# Fitting a helical minibinder to a sigma-70 domain

How do you cover an oily patch of protein when charged side chains crowd its edges? Leucines and valines need a nonpolar partner of the right shape, while the arginines and glutamates beside them need either water or a polar group to replace it. That is the problem posed by a mostly helical site on an RNA polymerase sigma-70 region 2 domain-containing protein from Micromonosporaceae.

Target sequence: MVPEPRRSLRPVALPNAFCAIVAERRLLKDLAYRLLGSGGAAEHAVRLTYVRWYTMPQQEQDGIDSPAAWLVGTLVRICVDLLETPKL

Starting minibinder, 85 residues: MRGLLIVAKRLLELIKDTDRDMYPQLSPEDRRMVKILIRQTKELIRETEEKIRKGRHGVGFEEMKNRLINISTKLVLIVIAALNA

Backbone model:
Amino acid sequence: MVPEPRRSLRPVALPNAFCAIVAERRLLKDLAYRLLGSGGAAEHAVRLTYVRWYTMPQQEQDGIDSPAAWLVGTLVRICVDLLETPKL
Amino acid sequence: MRGLLIVAKRLLELIKDTDRDMYPQLSPEDRRMVKILIRQTKELIRETEEKIRKGRHGVGFEEMKNRLINISTKLVLIVIAALNA
């Protein structure tokens, strides 16, 4: 029996210059899954997070000191908002 | 406000799991911060439950959401540092 891998965290270091946002996507998916309780909802929240980042004007992107912190904060806000919206 | 409560409770369990599972990789400073984050998250949960109980579902919602975001961001940065240590 193989032990379950640690999903929320990656042991592999990726190059920070080009792949930081890609490496953070997998971390963000694991975080969203823990916060939302559903893989489908988690994937949705992560997608919305990156849509907001990539549709942001370049000037605004340049003013963000830590893209990692911004991505996490945006994801968490989306997670809270998704659970606040009544479905019934 | 109920969605915020759900996320806060799940975040608390994630912080506790991180402390348990990654403790050897955490710097002494980050070990201390994790305990602070646990305390801050418990207080946020308590405040959110009180507001729900009193029917104050929208009062201070954005500020409480920002507190939750700050805790989450600090946790993730600690995890990243531990993975890169």
């Amino acid at each position: 029996m193989v032990p379950e891998p640690r999903r929320s965290l990656r042991p592999v270091a990726l190059p920070n210059a080009f792949c930081a946002i890609v490496a953070e996507r997998r971390l963000l998916k694991d975080l969203a899954y823990r916060l939302l309780g559903s893989g489908g909802a988690a994937e949705h929240a992560v997608r919305l997070t990156y849509v907001r980042w990539y549709t942001m004007p370049q000037q605004e992107q340049d003013g963000i000191d830590s893209p990692a912190a911004w991505l996490v904060g945006t994801l968490v806000r989306i997670c809270v908002d998704l659970l606040e919206t009544p479905k019934l | 406000m109920r969605g915020l409560l759900i996320v806060a409770k799940r975040l608390l369990e994630l912080i506790k799991d991180t402390d348990r599972d990654m403790y050897p990789q955490l710097s002494p400073e980050d070990r201390r911060m994790v305990k602070i984050l646990i305390r801050q998250t418990k207080e946020l949960i308590r405040e959110t439950e009180e507001k729900i109980r009193k029917g104050r579902h929208g009062v201070g919602f954005e500020e409480m959401k920002n507190r939750l975001i700050n805790i989450s961001t600090k946790l993730v940065l600690i995890v990243i540092a531990a993975l890169n240590a």

All structures and binding outcomes here come from computation, and none has been measured.

In the starting design, the binder's N-terminal backbone hydrogen-bonds to target E84. Its helix 1 lies against target R34, L35, V80 and L83, while helix 3 runs from target E84 and R77 past V76 and V72 to L27. Each variant is made from the baseline, the best design so far, and compared with it. Mutations always refer to the binder.

## The two helices and the N-terminal loop

The first variant combines D17K with S72I and ranks worse than the starting design. On helix 1, binder D17 forms a salt bridge with target R34, which a positively charged lysine cannot replace. On helix 3, the new isoleucine rests against target V72 and V76, which serine only grazes. The binder also shifts, and its L14 loses contact with target R34. Letting go of that arginine may outweigh the added packing, though the mutations are not tested separately.

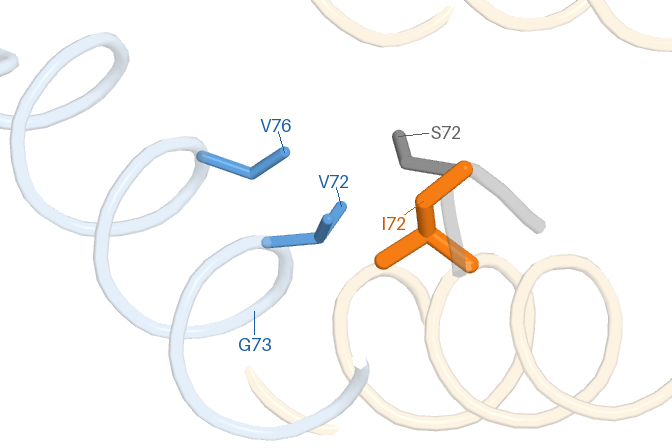
S72I beside target V72, G73 and V76, with the old side chain gray, the new one orange and target residues blue, as in all the close-ups. The close-ups each come from a single predicted structure, whose polar contacts are dashed; a bond that most other predictions lack is treated as absent in the text.

With M1F, in the N-terminal loop, predicted affinity falls sharply. Both residues hydrogen-bond to target E84 through the backbone, and binder I80 even gains a contact with target E24. The contacts do not explain the drop.

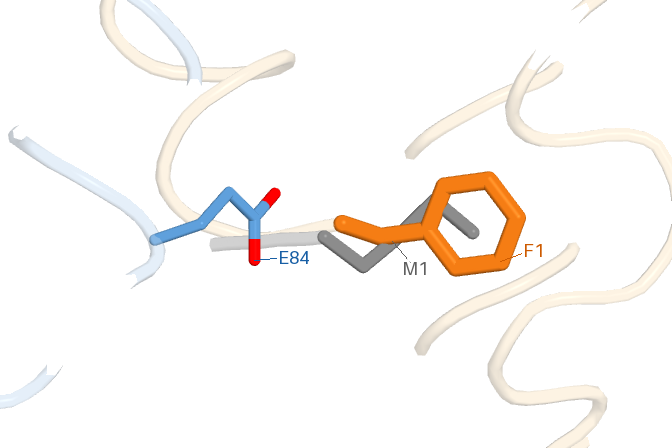
M1F next to target E84.

I80S, near the end of helix 3, leaves the ranking about the same. Isoleucine leans on target L27, whereas serine hydrogen-bonds to target E24, apparently an even trade. The starting design remains the baseline.

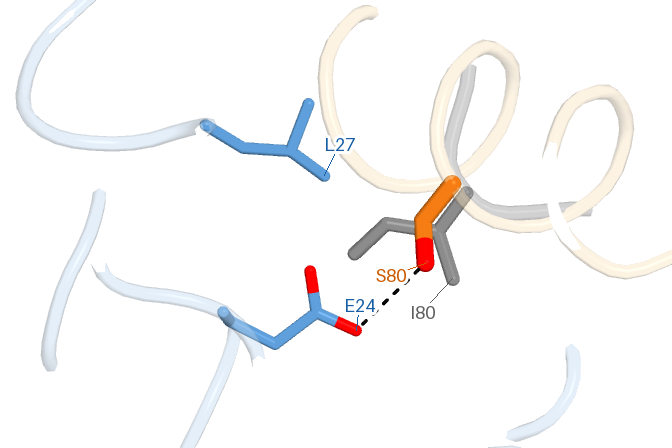
I80S with target E24 and L27, the old binder overlaid on the new pose.

## Around target R77 and E84

Together, K65L and T73I on helix 3 are predicted to improve binding. Binder K65 makes a salt bridge with target D81 but holds its positive charge close to target R77. Leucine gives up the bridge, removes the repulsion and keeps the packing against target R77 and V80. At binder position 73, isoleucine retains threonine's contact with target A69 and also reaches target V72. Either change could account for the gain, and both enter the baseline.

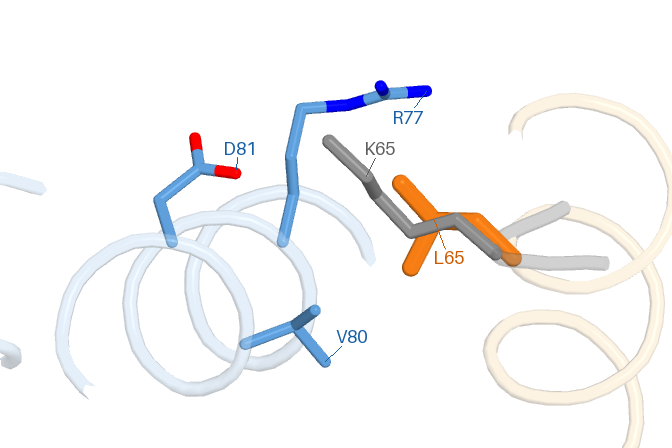
K65L among target R77, V80 and D81.

M1G removes the first side chain, and predicted affinity rises. The backbone hydrogen bond to target E84 persists, while binder F61 loses its contact with that glutamate, so no added contact explains the result. Since glycine ranks above methionine and phenylalanine far below it, a small, flexible residue may let the chain end settle more easily. The baseline now carries M1G, K65L and T73I.

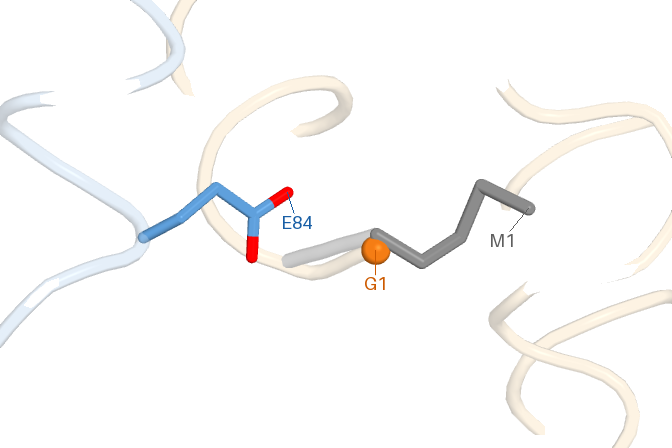
M1G near target E84, the old binder overlaid on the new pose.

The variant with R2F and T18D is far inferior by the score. In helix 1, position 2 only brushes target E84 and position 18 has no stable target partner, before or after, yet the binder shifts on the target. An exposed aromatic ring or a helix-weakening aspartate could be responsible, but the contacts offer no answer.

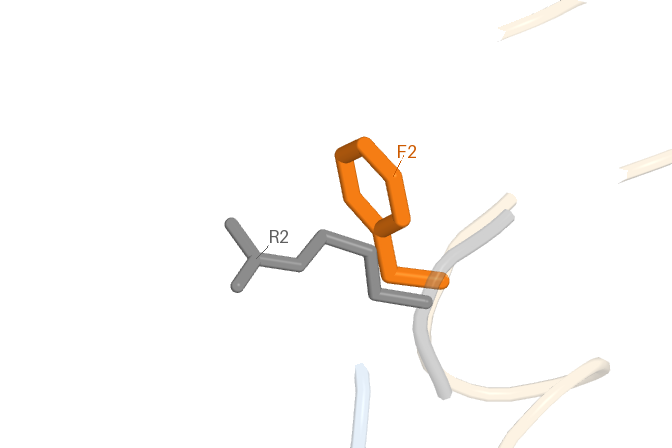
R2F, with no target residue near enough to be drawn.

Pairing R2N with E62K leaves predicted affinity essentially unchanged. Asparagine skims target E84 much as arginine does. On helix 3, the charge reversal removes the salt bridge from binder E62 to target R77, and the lysine finds no lasting partner. That bridge appears dispensable, and the baseline stays as it is.

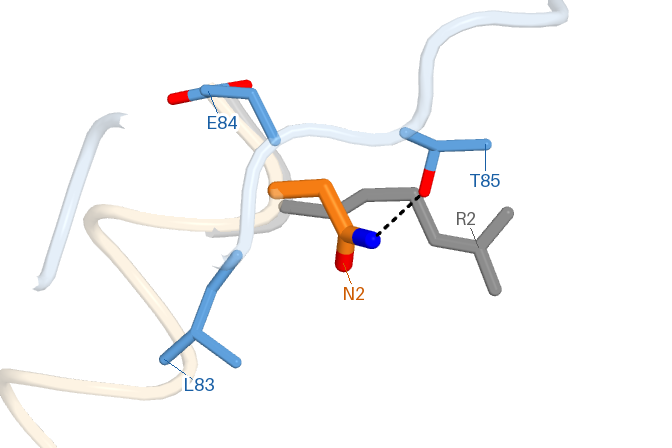
R2N beside target L83, E84 and T85.

## Along helix 3

I80G ranks about level with the baseline. Without a side chain, this position loses nearly all its contact with target L27. Taken with the earlier serine, this suggests that packing here contributes little.

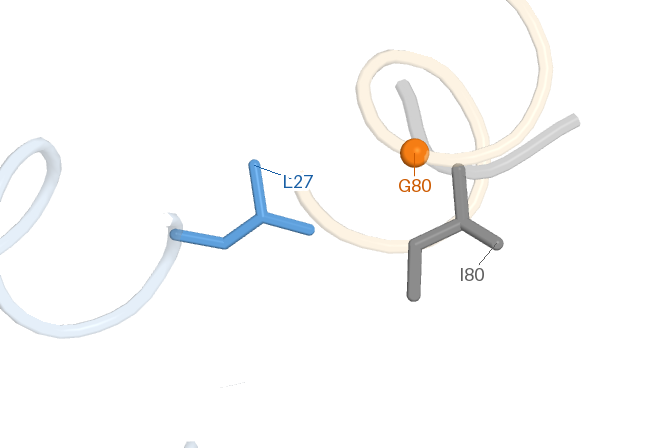
I80G opposite target L27.

Predicted affinity holds steady with I73L. Leucine covers target A69 and V72 just as isoleucine does, although binder I69 slips away from target R77. The site seems to accept either branching pattern, and the baseline keeps isoleucine.

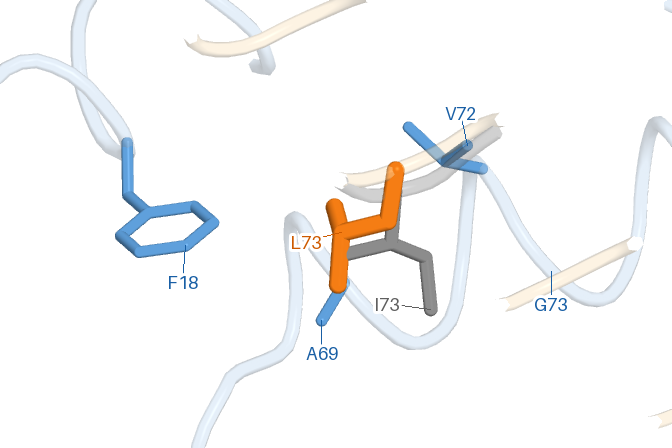
I73L with target F18, A69, V72 and G73.

T18I plus L65Q is comparable to the baseline by the score and is not carried forward. Binder position 18 still makes no consistent target contact. Glutamine loosens leucine's hold on target R77 and V80, binder E62 loses its salt bridge, and binder L4 picks up target V80. If position 65 contributed to the earlier gain, removing lysine's charge may have mattered more than supplying a hydrocarbon.

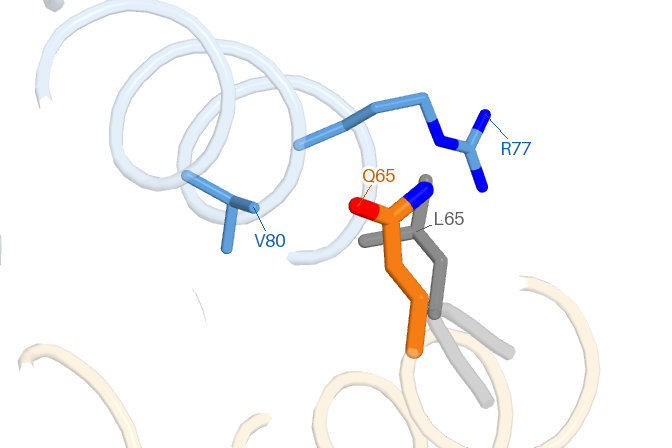
L65Q beside target R77 and V80.

## The face of helix 1 and the rim

V7Y and I80M together are predicted to impair binding severely. Binder V7, on helix 1, nestles among target L35, C79 and V80. Tyrosine keeps those neighbors and adds target V76 and L83, but binder G1 loses its backbone hydrogen bond to target E84. The methionine touches target E24 as well as L27. Because binder position 80 tolerates other changes, the likelier cause is a ring too large for valine's space, though methionine is not tested alone.

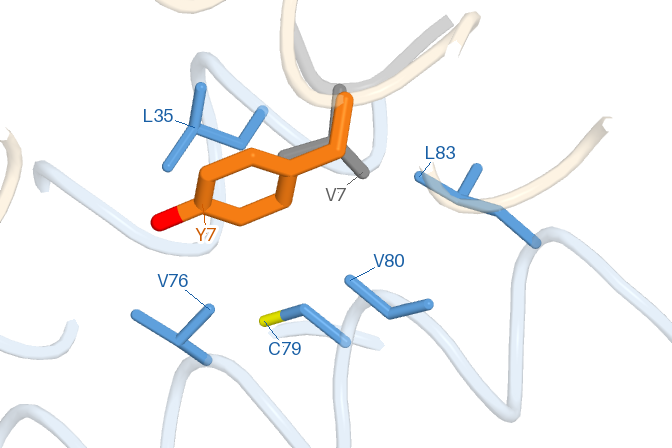
V7Y among target L35, V76, C79, V80 and L83.

F61W and L83N, at opposite ends of helix 3, make little difference to the ranking. Tryptophan does not maintain phenylalanine's contact with target V80, and neither leucine nor asparagine at binder position 83 engages the target reliably. Both positions look peripheral, and neither mutation is kept.

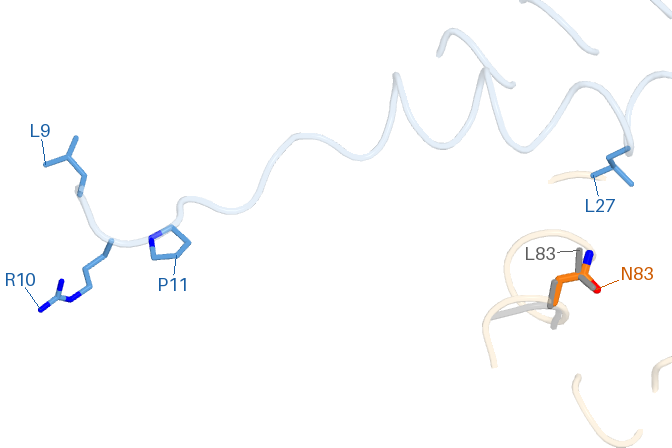
L83N near target L9, R10, P11 and L27.

On its own, T18V is predicted to leave binding much as it is. Swapping a hydroxyl for a methyl preserves the side chain's shape, and neither version holds a contact with the target. The baseline retains threonine.

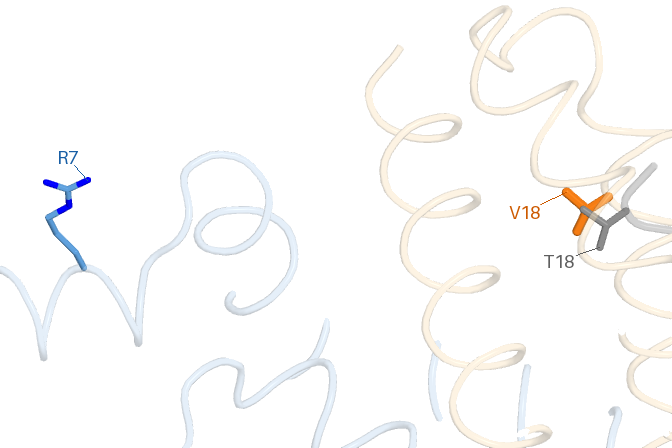
T18V with target R7.

When L4K and L14D are combined on helix 1, predicted affinity falls steeply. In the baseline, binder L4 hydrogen-bonds through its backbone to target E84, and binder L14 lies against target R34. The variant cannot be placed on the target with confidence, so its contacts are unknown. Replacing both leucines with charged residues may disrupt the interface or the binder's own fold.

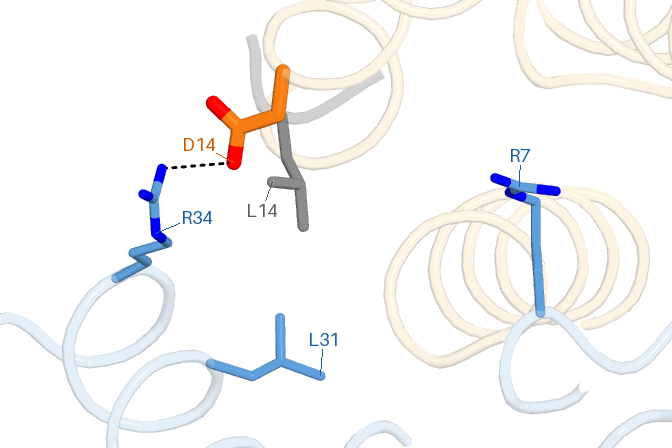
L14D with target R7, L31 and R34.

The double mutation L11F and L83F ranks worse. On helix 1, binder L11 hardly reaches target L35, while phenylalanine presses against both L31 and L35 of the target. Binder position 83 still lacks a stable partner. Elsewhere, binder L4 gains packing with target V80, and binder N66 a hydrogen bond to target R77. These additions do not explain the decline, although the extra bulk may introduce strain.

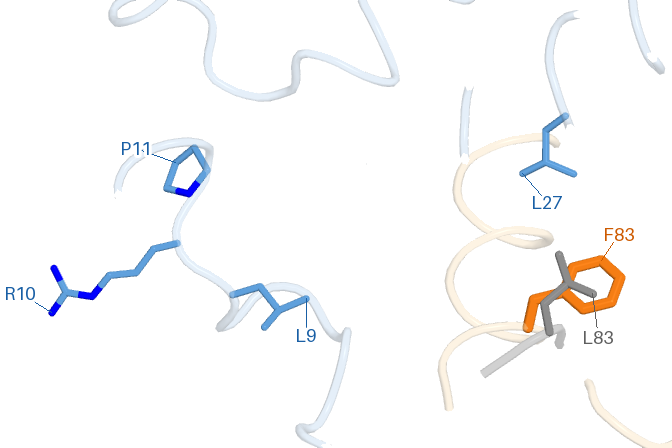
L83F near target L9, R10, P11 and L27.

## Polar groups in and around the nonpolar patch

S72D with V76L, both on helix 3, is inferior by the score. Where serine makes only glancing contact, aspartate sits against target L31, V72 and V76. The new leucine keeps valine's contact with target V72, and binder N66 gains a hydrogen bond to target R77. Stripping water from a carboxylate among nonpolar side chains is a plausible cost, though the larger leucine may also contribute.

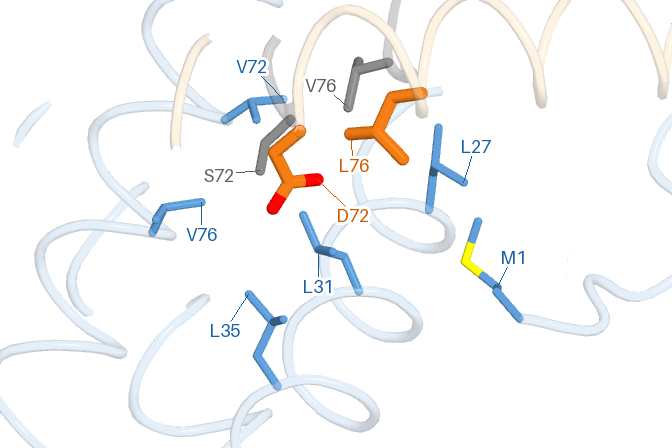
V76L and S72D with target M1, L27, L31, L35, V72 and V76.

E62A has no appreciable effect on predicted affinity. Alanine drops the salt bridge to target R77 and puts nothing in its place. This agrees with the earlier lysine variant, perhaps because water competes well for charges at the edge of an interface. The baseline keeps glutamate.

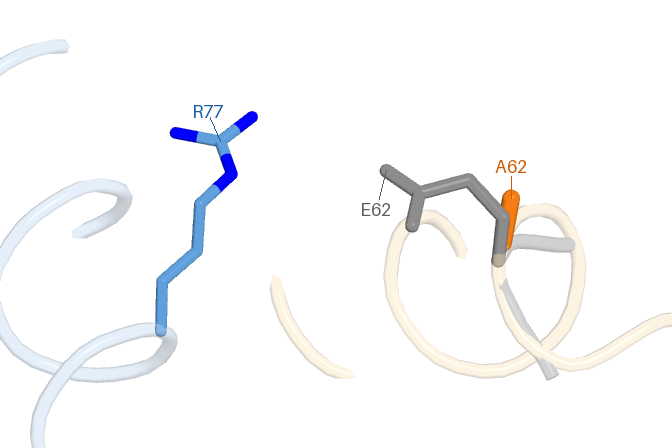
E62A opposite target R77.

Combining R10V with V79I is predicted to impair binding. Binder R10 reaches from helix 1 to hydrogen-bond with the backbone of target L35 and L36. Valine rests against target R34 and L35, but its side chain cannot make those bonds. Binder V7 also loses target C79, and binder L14 loses target R34. On helix 3, isoleucine firms up a faint contact with target L27, apparently too little to offset the losses along helix 1.

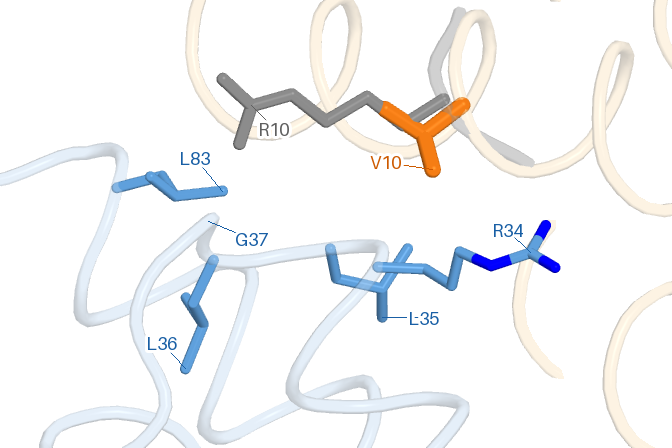
R10V beside target R34, L35, L36, G37 and L83.

N66M with L83R ranks on a par with the baseline, and neither is adopted. Methionine, like asparagine, only grazes target R77. The arginine gives the end of helix 3 a new salt bridge to target E24, with no evident benefit.

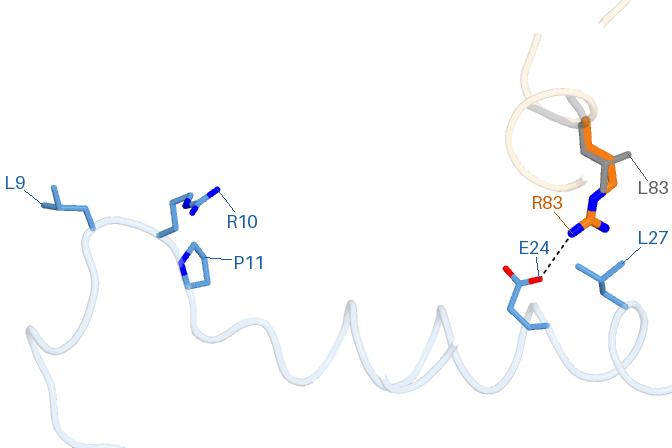
L83R with target L9, R10, P11, E24 and L27.

## The whole interface

The best design carries M1G, K65L and T73I. It ranks far better than the start, and its interface is predicted with confidence.

Final sequence: GRGLLIVAKRLLELIKDTDRDMYPQLSPEDRRMVKILIRQTKELIRETEEKIRKGRHGVGFEEMLNRLINISIKLVLIVIAALNA

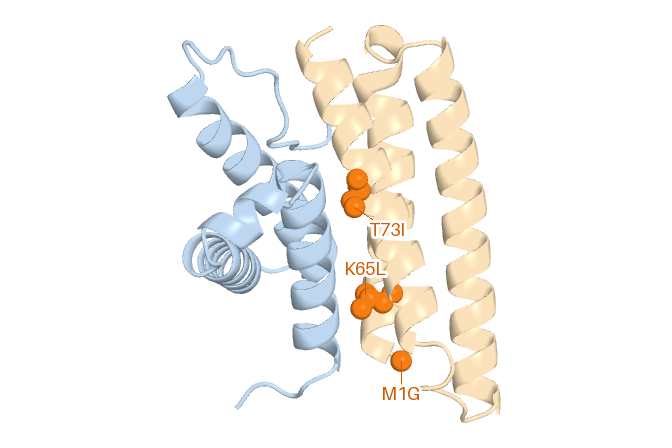
The final complex, with the target pale blue, the binder pale orange and the side chains that differ from the start as orange spheres.

The predictions favor a binder that covers this target's nonpolar patch with medium-sized aliphatic side chains. On helix 3, binder L65, L68, I69, I73 and V76 follow the target helix from A69 to V80, although L68 and I69 are never varied. Binder position 73 accepts isoleucine or leucine, and position 65 seems best left uncharged beside target R77. On helix 1, binder I6 meets target L83, and binder V7 fits among target L35, C79 and V80.

At the edges, the predictions favor glycine at the binder's first position, where the backbone meets target E84. They also support keeping binder R10 for its hydrogen bonds to the target backbone, and binder L14 and D17 against target R34, though that evidence comes from paired mutations. Binder positions 62 and 80 are more forgiving.

The changes to avoid, by these predictions, are an aromatic ring at binder position 1 and, less certainly, rings at 7 and 11, charges in place of the leucines at 4 and 14, and a carboxylate at 72. Several variants add contacts yet rank worse, so a side chain's size and polarity appear to be better guides here than how much of the target it touches.